Our starting design is a nanobody that sits against a largely helical surface of the TnpV protein from Eubacteriales, using its CDR loops and part of its framework. Every structure here, and every shift in binding, comes from computation and not from experiment.

The target reads: MNEELMNTPVDRWGVAWQRFMETNYPEEIPLLKESGRWEVIPRLIDREAWQMWELLRKQYAEKNPRPRTFVEIAAWEKTRSLVVEHEVMEQIVLQCRG

The nanobody, numbered sequentially along its chain, reads: QVQLQESGGGSVQAGGSLRLSCVASGSNFSEDFLDWYRQAPGKQRELVAGIDLTDKTRYGDFVKGRFTISRDNAKNTVYLQMDSLKPEDTAVYYCAALPTSYSLGFRLYWGHGTQVTVSS

Folding the sequences together gives this model.
């Protein structure tokens, strides 16, 4: 499992999580590096984030029918992307701790 | 919420053996990464051993073959067998779990620790 996961480069979600950790929980990073988890976690995050991204794009289209004009389609696609990206970042990547 | 409880600590003479246990709840144990860390007074917490989902293991350099991590998914338990104990192994030993589900936050969860004391 780790070998297949590690064959894939860290994607934008995992990178964003690493930057979030560097800013908010820097003292945990040495422990994660020592155990090898610093490289594993961002790839797990990428997997979960892309799965949620696909689900939320579909749900958005079900709730917000795609318009028929060229200009409206372009605006609709941009709005969907922003809404879905924001939600994935909030739910999966930028998890504040209590 | 992942909860971890260590047991099996105690006092032992140098050269002796101890077996630590850690029981976990609140996650799907078979899908957790599991680690043992230790911390002596005035020192930083350091990795002792880790085990992944395929039972591949990793050990801190100071272990030098003396300790063995293992897991029993049926009992939601991770073990640390400690042999050939030395006075410098004296520390509080902590169990840690890293769940692979985003709903648990992609973070380490910690047990309360168990004291190991090795006398010369």
């Amino acid at each position: 499992m780790n070998e297949e996961l590690m064959n894939t480069p860290v994607d934008r979600w995992g990178v964003a999580w690493q930057r979030f950790m560097e800013t908010n929980y820097p003292e945990e990073i040495p422990l994660l590096k020592e155990s090898g988890r610093w490289e594993v976690i961002p790839r797990l995050i990428d997997r979960e984030a892309w799965q949620m991204w696909e689900l939320l794009r579909k749900q958005y289209a079900e709730k917000n029918p795609r318009p028929r004009t060229f200009v409206e389609i372009a605006a609709w696609e941009k709005t969907r992307s922003l809404v879905v990206e924001h939600e994935v970042m909030e739910q999966i990547v930028l998890q504040c701790r209590g | 919420q992942v909860q971890l409880q260590e047991s099996g600590g105690g006092s032992v003479q140098a050269g002796g053996s101890l077996r630590l246990s850690c029981v976990a709840s609140g996650s799907n144990f078979s899908e957790d990464f599991l680690d043992w860390y230790r911390q002596a007074p005035g020192k930083q917490r350091e990795l002792v051993a880790g085990i992944d989902l395929t039972d591949k293991t990793r050990y801190g350099d100071f272990v030098k073959g003396r300790f063995t991590i293992s897991r029993d998914n049926a009992k939601n338990t991770v073990y640390l067998q400690m042999d050939s104990l030395k006075p410098e192994d004296t520390a509080v030993y902590y169990c840690a779990a890293l769940p692979t589900s985003y709903s648990l936050g992609f973070r380490l969860y910690w047990g309360h620790g168990t004291q190991v004391t090795v006398s010369s």

In CDR1, F33 rests against target N2, R37, V40 and L44, while D35 forms a salt bridge with R37. CDR2 hydrogen-bonds to target N2, E34 and S35, and framework residues Y37, L47 and W110 cover target L31, E34 and S35. In CDR3, F106 lies across target I41, L44, I45 and E48, and Y102 reaches target M52, I92 and Q95. This design is our first template.

We begin with T54E/R58K/S103R/F106Y, and computed binding goes up. Y106 stays against target I41 and I45, and its added hydroxyl suits the neighboring acid, E48, with which it now forms a hydrogen bond. The backbone of binder Y102 also bonds to E48. E54 settles against target M1, K58 keeps the bond to the target's E34 backbone but loses S35, and R103 has no steady partner. The tyrosine is a plausible contributor, though it is not tested alone. This candidate becomes the template.

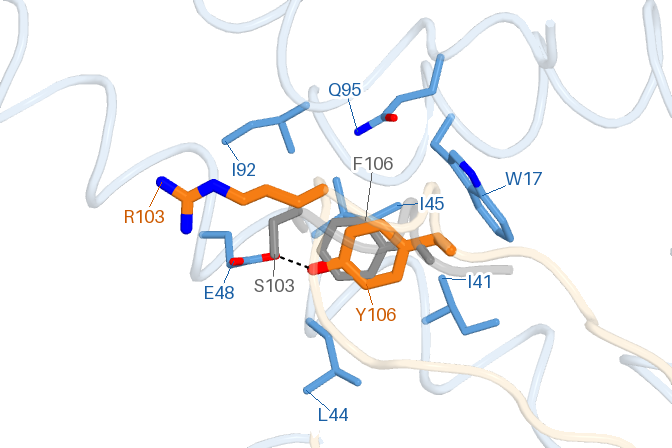
F106Y and S103R near target I41, I45 and E48, with old side chains gray, new ones orange and target residues blue. The close-ups each come from a single predicted structure, whose polar contacts are dashed; the description keeps to bonds found in a majority of the models.

F33V/D52L/T100R/R107E is predicted to diminish binding sharply. No reliable pose emerges, so we can reason only from the old contacts. Valine offers much less surface than F33 to target R37, V40 and L44, and arginine brings a charge to where T100 met L44. E107 ought to complement target R97, but any benefit is hidden.

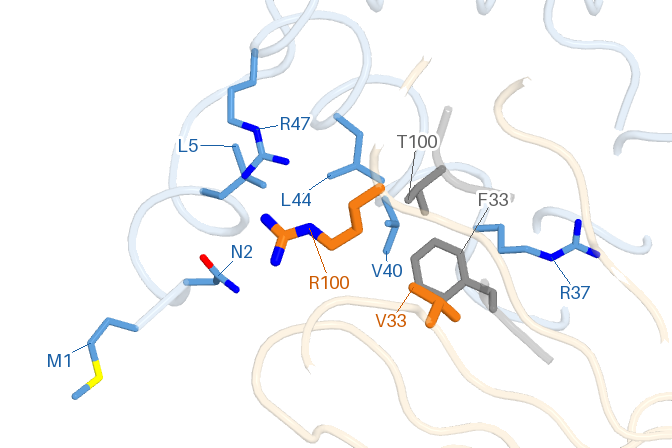
T100R and F33V beside target R37, V40 and L44.

With F33L/D35N/K56S/S101T, computed binding falls steeply, and the model cannot settle on a placement. Binder K56 and S101 had little contact to lose. Suspicion falls on CDR1, where leucine replaces the flat ring against target R37 and asparagine removes the charge that paired with it.

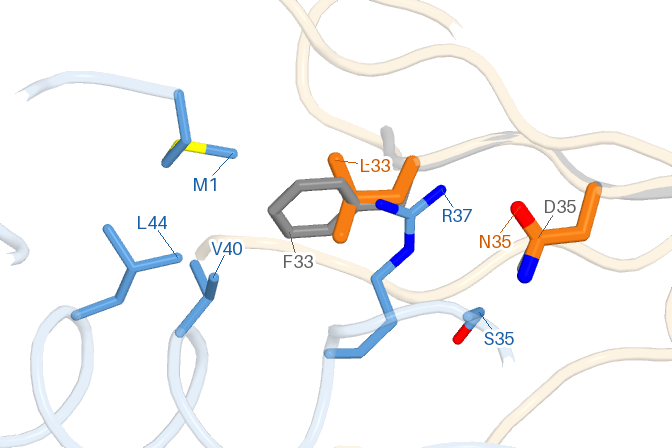
F33L and D35N overlaid on the template's pose, near target R37, V40 and L44.

G50R/G105I/Y106I/R107Q scores below the template. The pose shifts: I106 trades target I41, I45 and the E48 hydrogen bond for L44 and a backbone bond to R97. R50 bonds to the target's S35 backbone, and Q107 removes the like-charge pairing with R97. These gains apparently fail to cover the losses, which include binder Y102's hold on target E48 and M52.

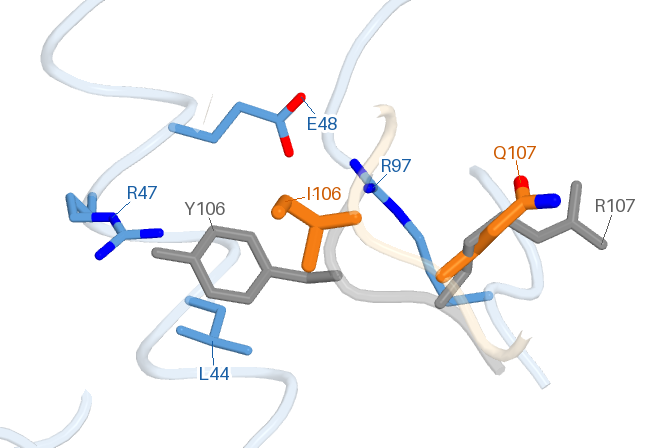
Y106I and R107Q near target L44, E48 and R97, with the old binder laid onto the new pose.

Next, L34A/D35S/K58Y/Y102N is expected to hurt badly. The predicted complex is too uncertain to read. Serine cannot reproduce D35's salt bridge with target R37, and asparagine lacks the ring that Y102 laid against target E48, M52 and I92. Either loss could matter.

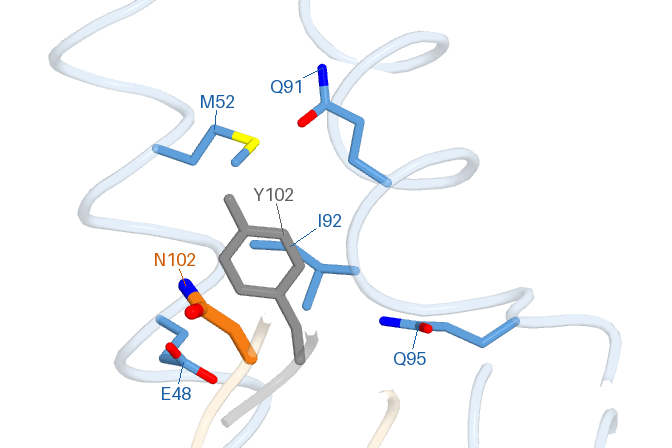
Y102N overlaid on the template's pose, near target E48, M52 and I92.

K56S/K58R/Y102I/R103Q scores far below the template. Here we do have a pose to inspect. I102 only grazes target E48, M52, I92 and Q95, losing the tyrosine's close fit and its backbone hydrogen bonds. R58 regains the bond to target S35, and positions 56 and 103 contribute little before or after. Position 102 is the likeliest cause, suggesting that hydrophobicity alone is not enough there.

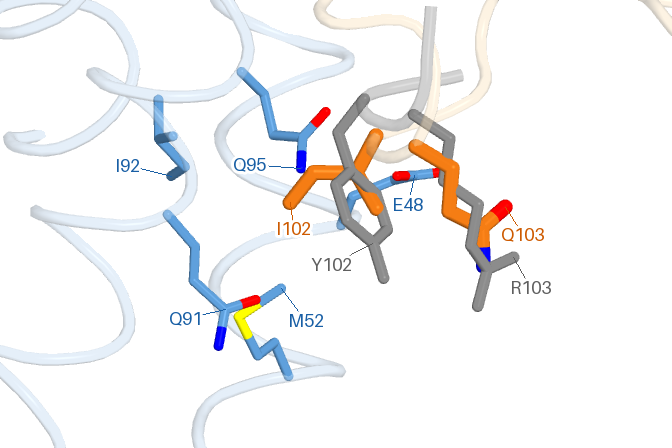
Y102I and R103Q beside target E48, M52, I92 and Q95.

Computed binding drops heavily for F33Y/K56R/Y102V/L108N, with no dependable docking. Valine shortens the reach of position 102, asparagine puts a polar group where L108 met target L31 and L32, and Y33 adds a hydroxyl near target V40 and L44. Several greasy contacts are disturbed at once, so we cannot single one out.

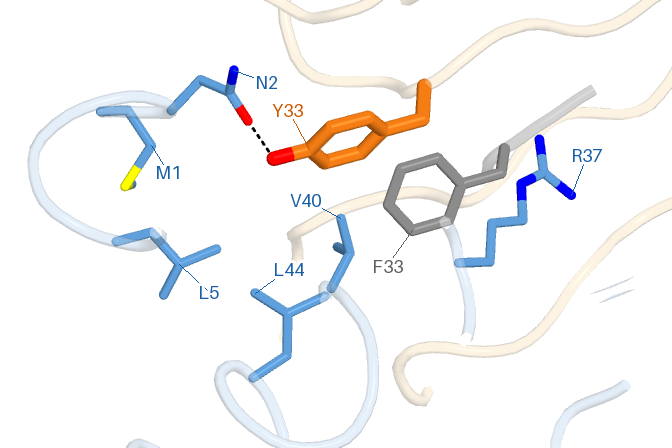
F33Y among target R37, V40 and L44.

F33Y/L34I/D35S/K58R is predicted to diminish binding greatly. Its placement is unresolved even though CDR3 is untouched. Arginine at 58 was compatible with the starting pose, which points toward the CDR1 edits, especially the altered ring and missing acid that both faced target R37.

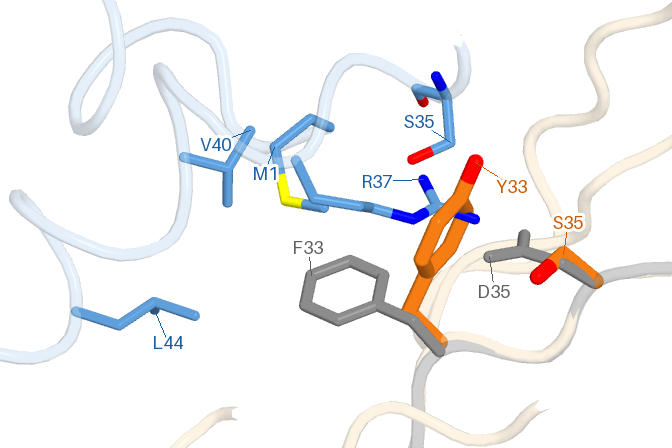
F33Y and D35S overlaid on the template's pose, near target R37, V40 and L44.

For F33H/S101Y/Y102H/R107T, computed binding goes down a long way, and no trustworthy structure results. Histidine keeps a ring at 33 and 102, but a smaller, more polar one, probably a poorer partner for target V40 and L44 or M52 and I92. Y101 also adds bulk where serine just brushed target E48.

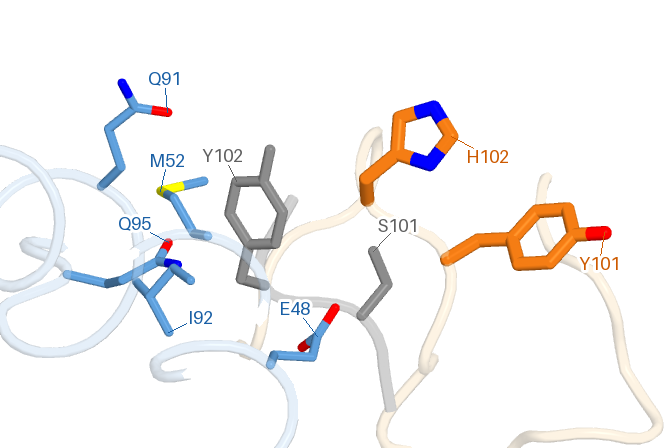
Y102H and S101Y overlaid on the template's pose, near target E48, M52 and I92.

E54T/K56R/K58N/Y102R is expected to hurt. R102 forms a salt bridge with target E48 and still reaches I92, but gives up M52 and the backbone bonds to E48 and Q95. In CDR2, R56 gains a bond to the target's M1 backbone, while T54 loosens from M1 and N58 loses the bond to target E34. An attractive new charge pair does not guarantee a net gain.

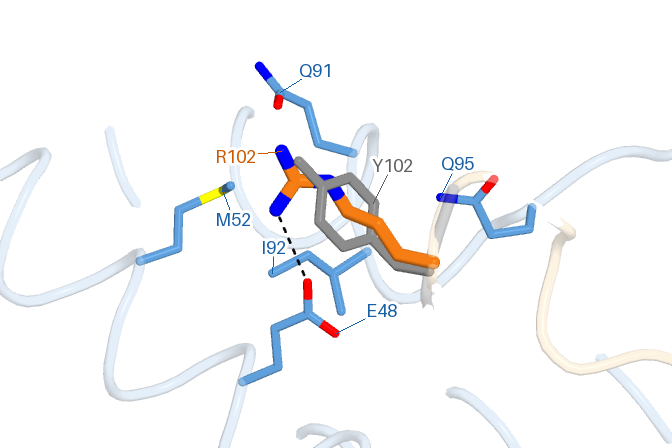
Y102R beside target E48, M52, I92 and Q95.

L34V/G50R/R103Y/R107G scores well below the template, by a wide margin, and its position on the target is uncertain. The old contacts explain little: binder L34 and G50 only skimmed target R37, and R103 had no steady partner. G107 does give up contact with target R97, and the edits might also disturb the nanobody's own shape.

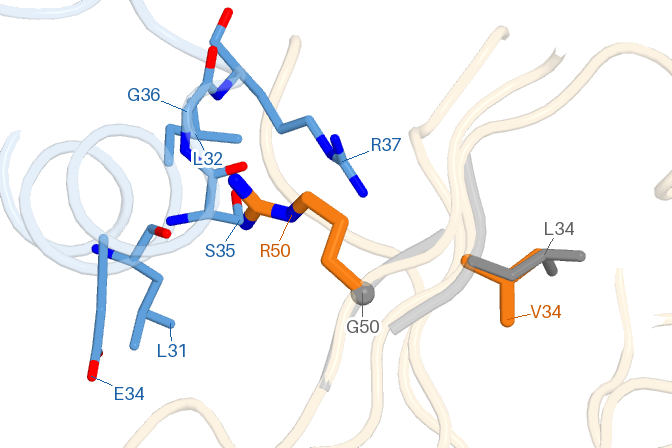
G50R and L34V overlaid on the template's pose, near target E34, S35 and R37.

I51R/S101T/L104E/L108F is predicted to boost binding. T101 now hydrogen-bonds to target E48, and the larger F108 keeps target L31 and L32 while reaching E28. R51 bonds to target R37 through its own backbone, so its charge is not the evident benefit. E104, like the leucine before it, finds no steady partner. Binder Y106 also gains a backbone bond to target Q95. All four edits carry forward into the new template.

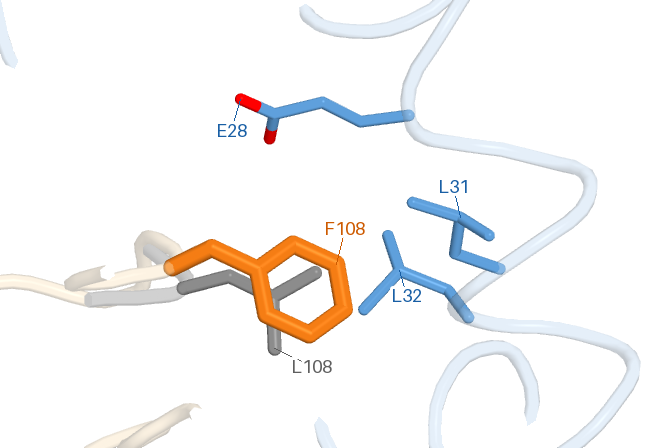
L108F against target E28, L31 and L32.

With F33Q/D55Y/Y102L/F108W, computed binding goes down sharply, leaving no credible pose. Glutamine removes the ring against target R37 and V40, and leucine removes the one against target E48, M52 and I92. With both gone, we learn little about whether tryptophan fits beside target L31 and L32.

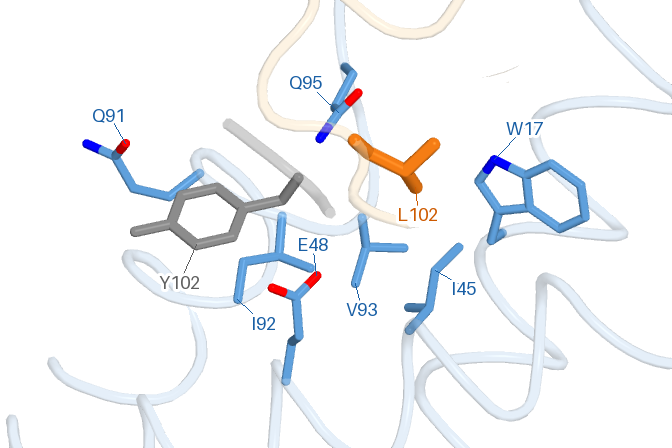
Y102L overlaid on the template's pose, near target E48, I92 and Q95.

D32L/R51I/E54D/F108L scores about level with the template, which we keep. I51 retains the backbone bond to target R37, and L108 touches target E28, L31 and L32 just as phenylalanine did. Binder L32 has no steady contact, D54 bonds to the target's M1 backbone, and T101 loses its bond to target E48. So neither R51 nor F108 appears essential, although gains and losses could be cancelling.

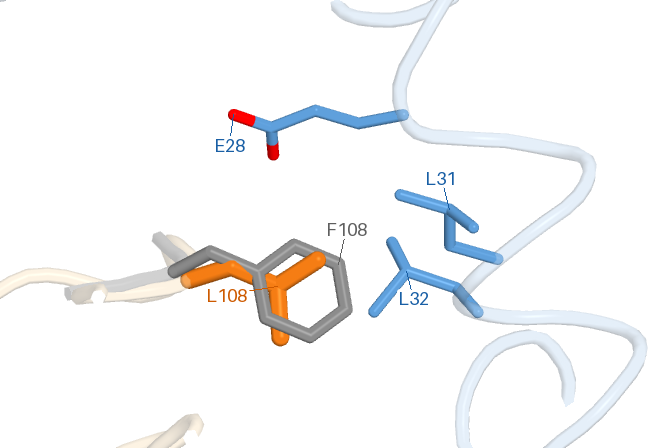
F108L against target E28, L31 and L32.

R51I/T100V/Y102R/Y106F is predicted to diminish binding. F106 stays against target I41 and I45 but cannot make the hydroxyl bond to E48, and it loses target W17 and Q95. R102 touches target M52 and I92, this time without a salt bridge, and the tyrosine's backbone bonds vanish. V100 keeps target L44, while I51 and T101 lose their bonds to target R37 and E48 respectively. The dismantled network around E48 and Q95 is a likely explanation.

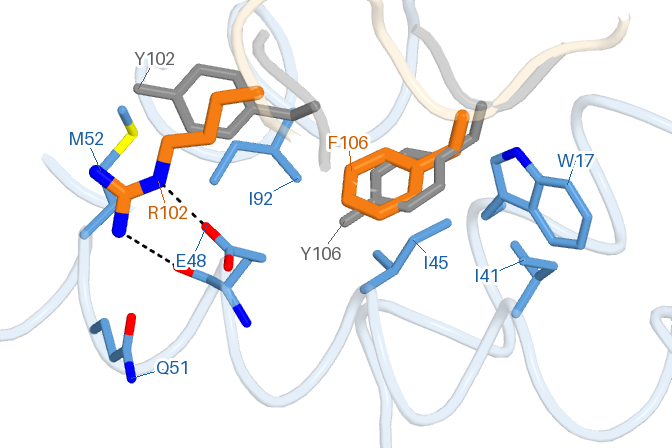
Y106F and Y102R near target W17, I41, I45, E48, M52 and I92.

F33Y/D35A/R51A/L53V is expected to hurt severely, and no convincing complex is found. Alanine abolishes D35's salt bridge with target R37, the ring beside that arginine changes too, and valine shortens the side chain that met target M6 and G36. The region around R37 again looks sensitive.

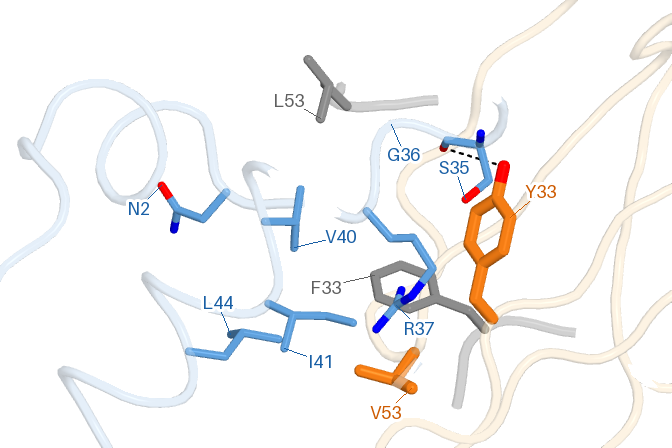
F33Y and L53V overlaid or shown in place beside target G36, R37 and V40.

The best design is therefore the template that combines T54E/R58K/S103R/F106Y with I51R/S101T/L104E/L108F. It scores above the starting design, and its interface is predicted with confidence.

Its sequence reads: QVQLQESGGGSVQAGGSLRLSCVASGSNFSEDFLDWYRQAPGKQRELVAGRDLEDKTKYGDFVKGRFTISRDNAKNTVYLQMDSLKPEDTAVYYCAALPTTYREGYRFYWGHGTQVTVSS

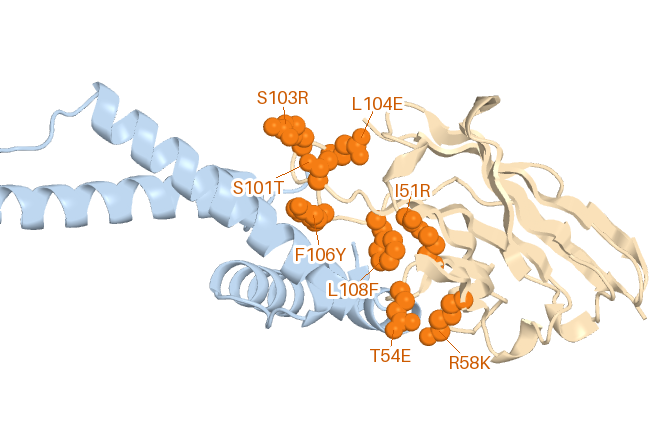
The whole final complex, with the target pale blue, the binder pale orange and the side chains that differ from the start as orange spheres.

So what does this target want? Remembering that edits always came in groups, the predictions favor phenylalanine at binder position 33 and aspartate at 35, giving target R37 a ring to lie against and a countercharge. In CDR3 they favor tyrosine at 102, spanning target E48, M52 and I92, and tyrosine at 106, with its ring on target I41 and I45 and a hydrogen bond to E48. Both also bond to target Q95 through their backbones. Threonine at 101 can add a bond to E48, though it seems dispensable.

Around that core, the predictions favor leucine or phenylalanine at 108 over target L31 and L32, an intact framework face at Y37, L47 and W110, and lysine or arginine at 58 to reach the target's E34 backbone. They argue against replacing F33 or Y102, even with other rings, against neutralizing D35, and against giving up the tyrosine at 106. Pairing charges at the expense of these contacts brings no predicted gain, and even binder R107 stays in the best design beside the like-charged target R97.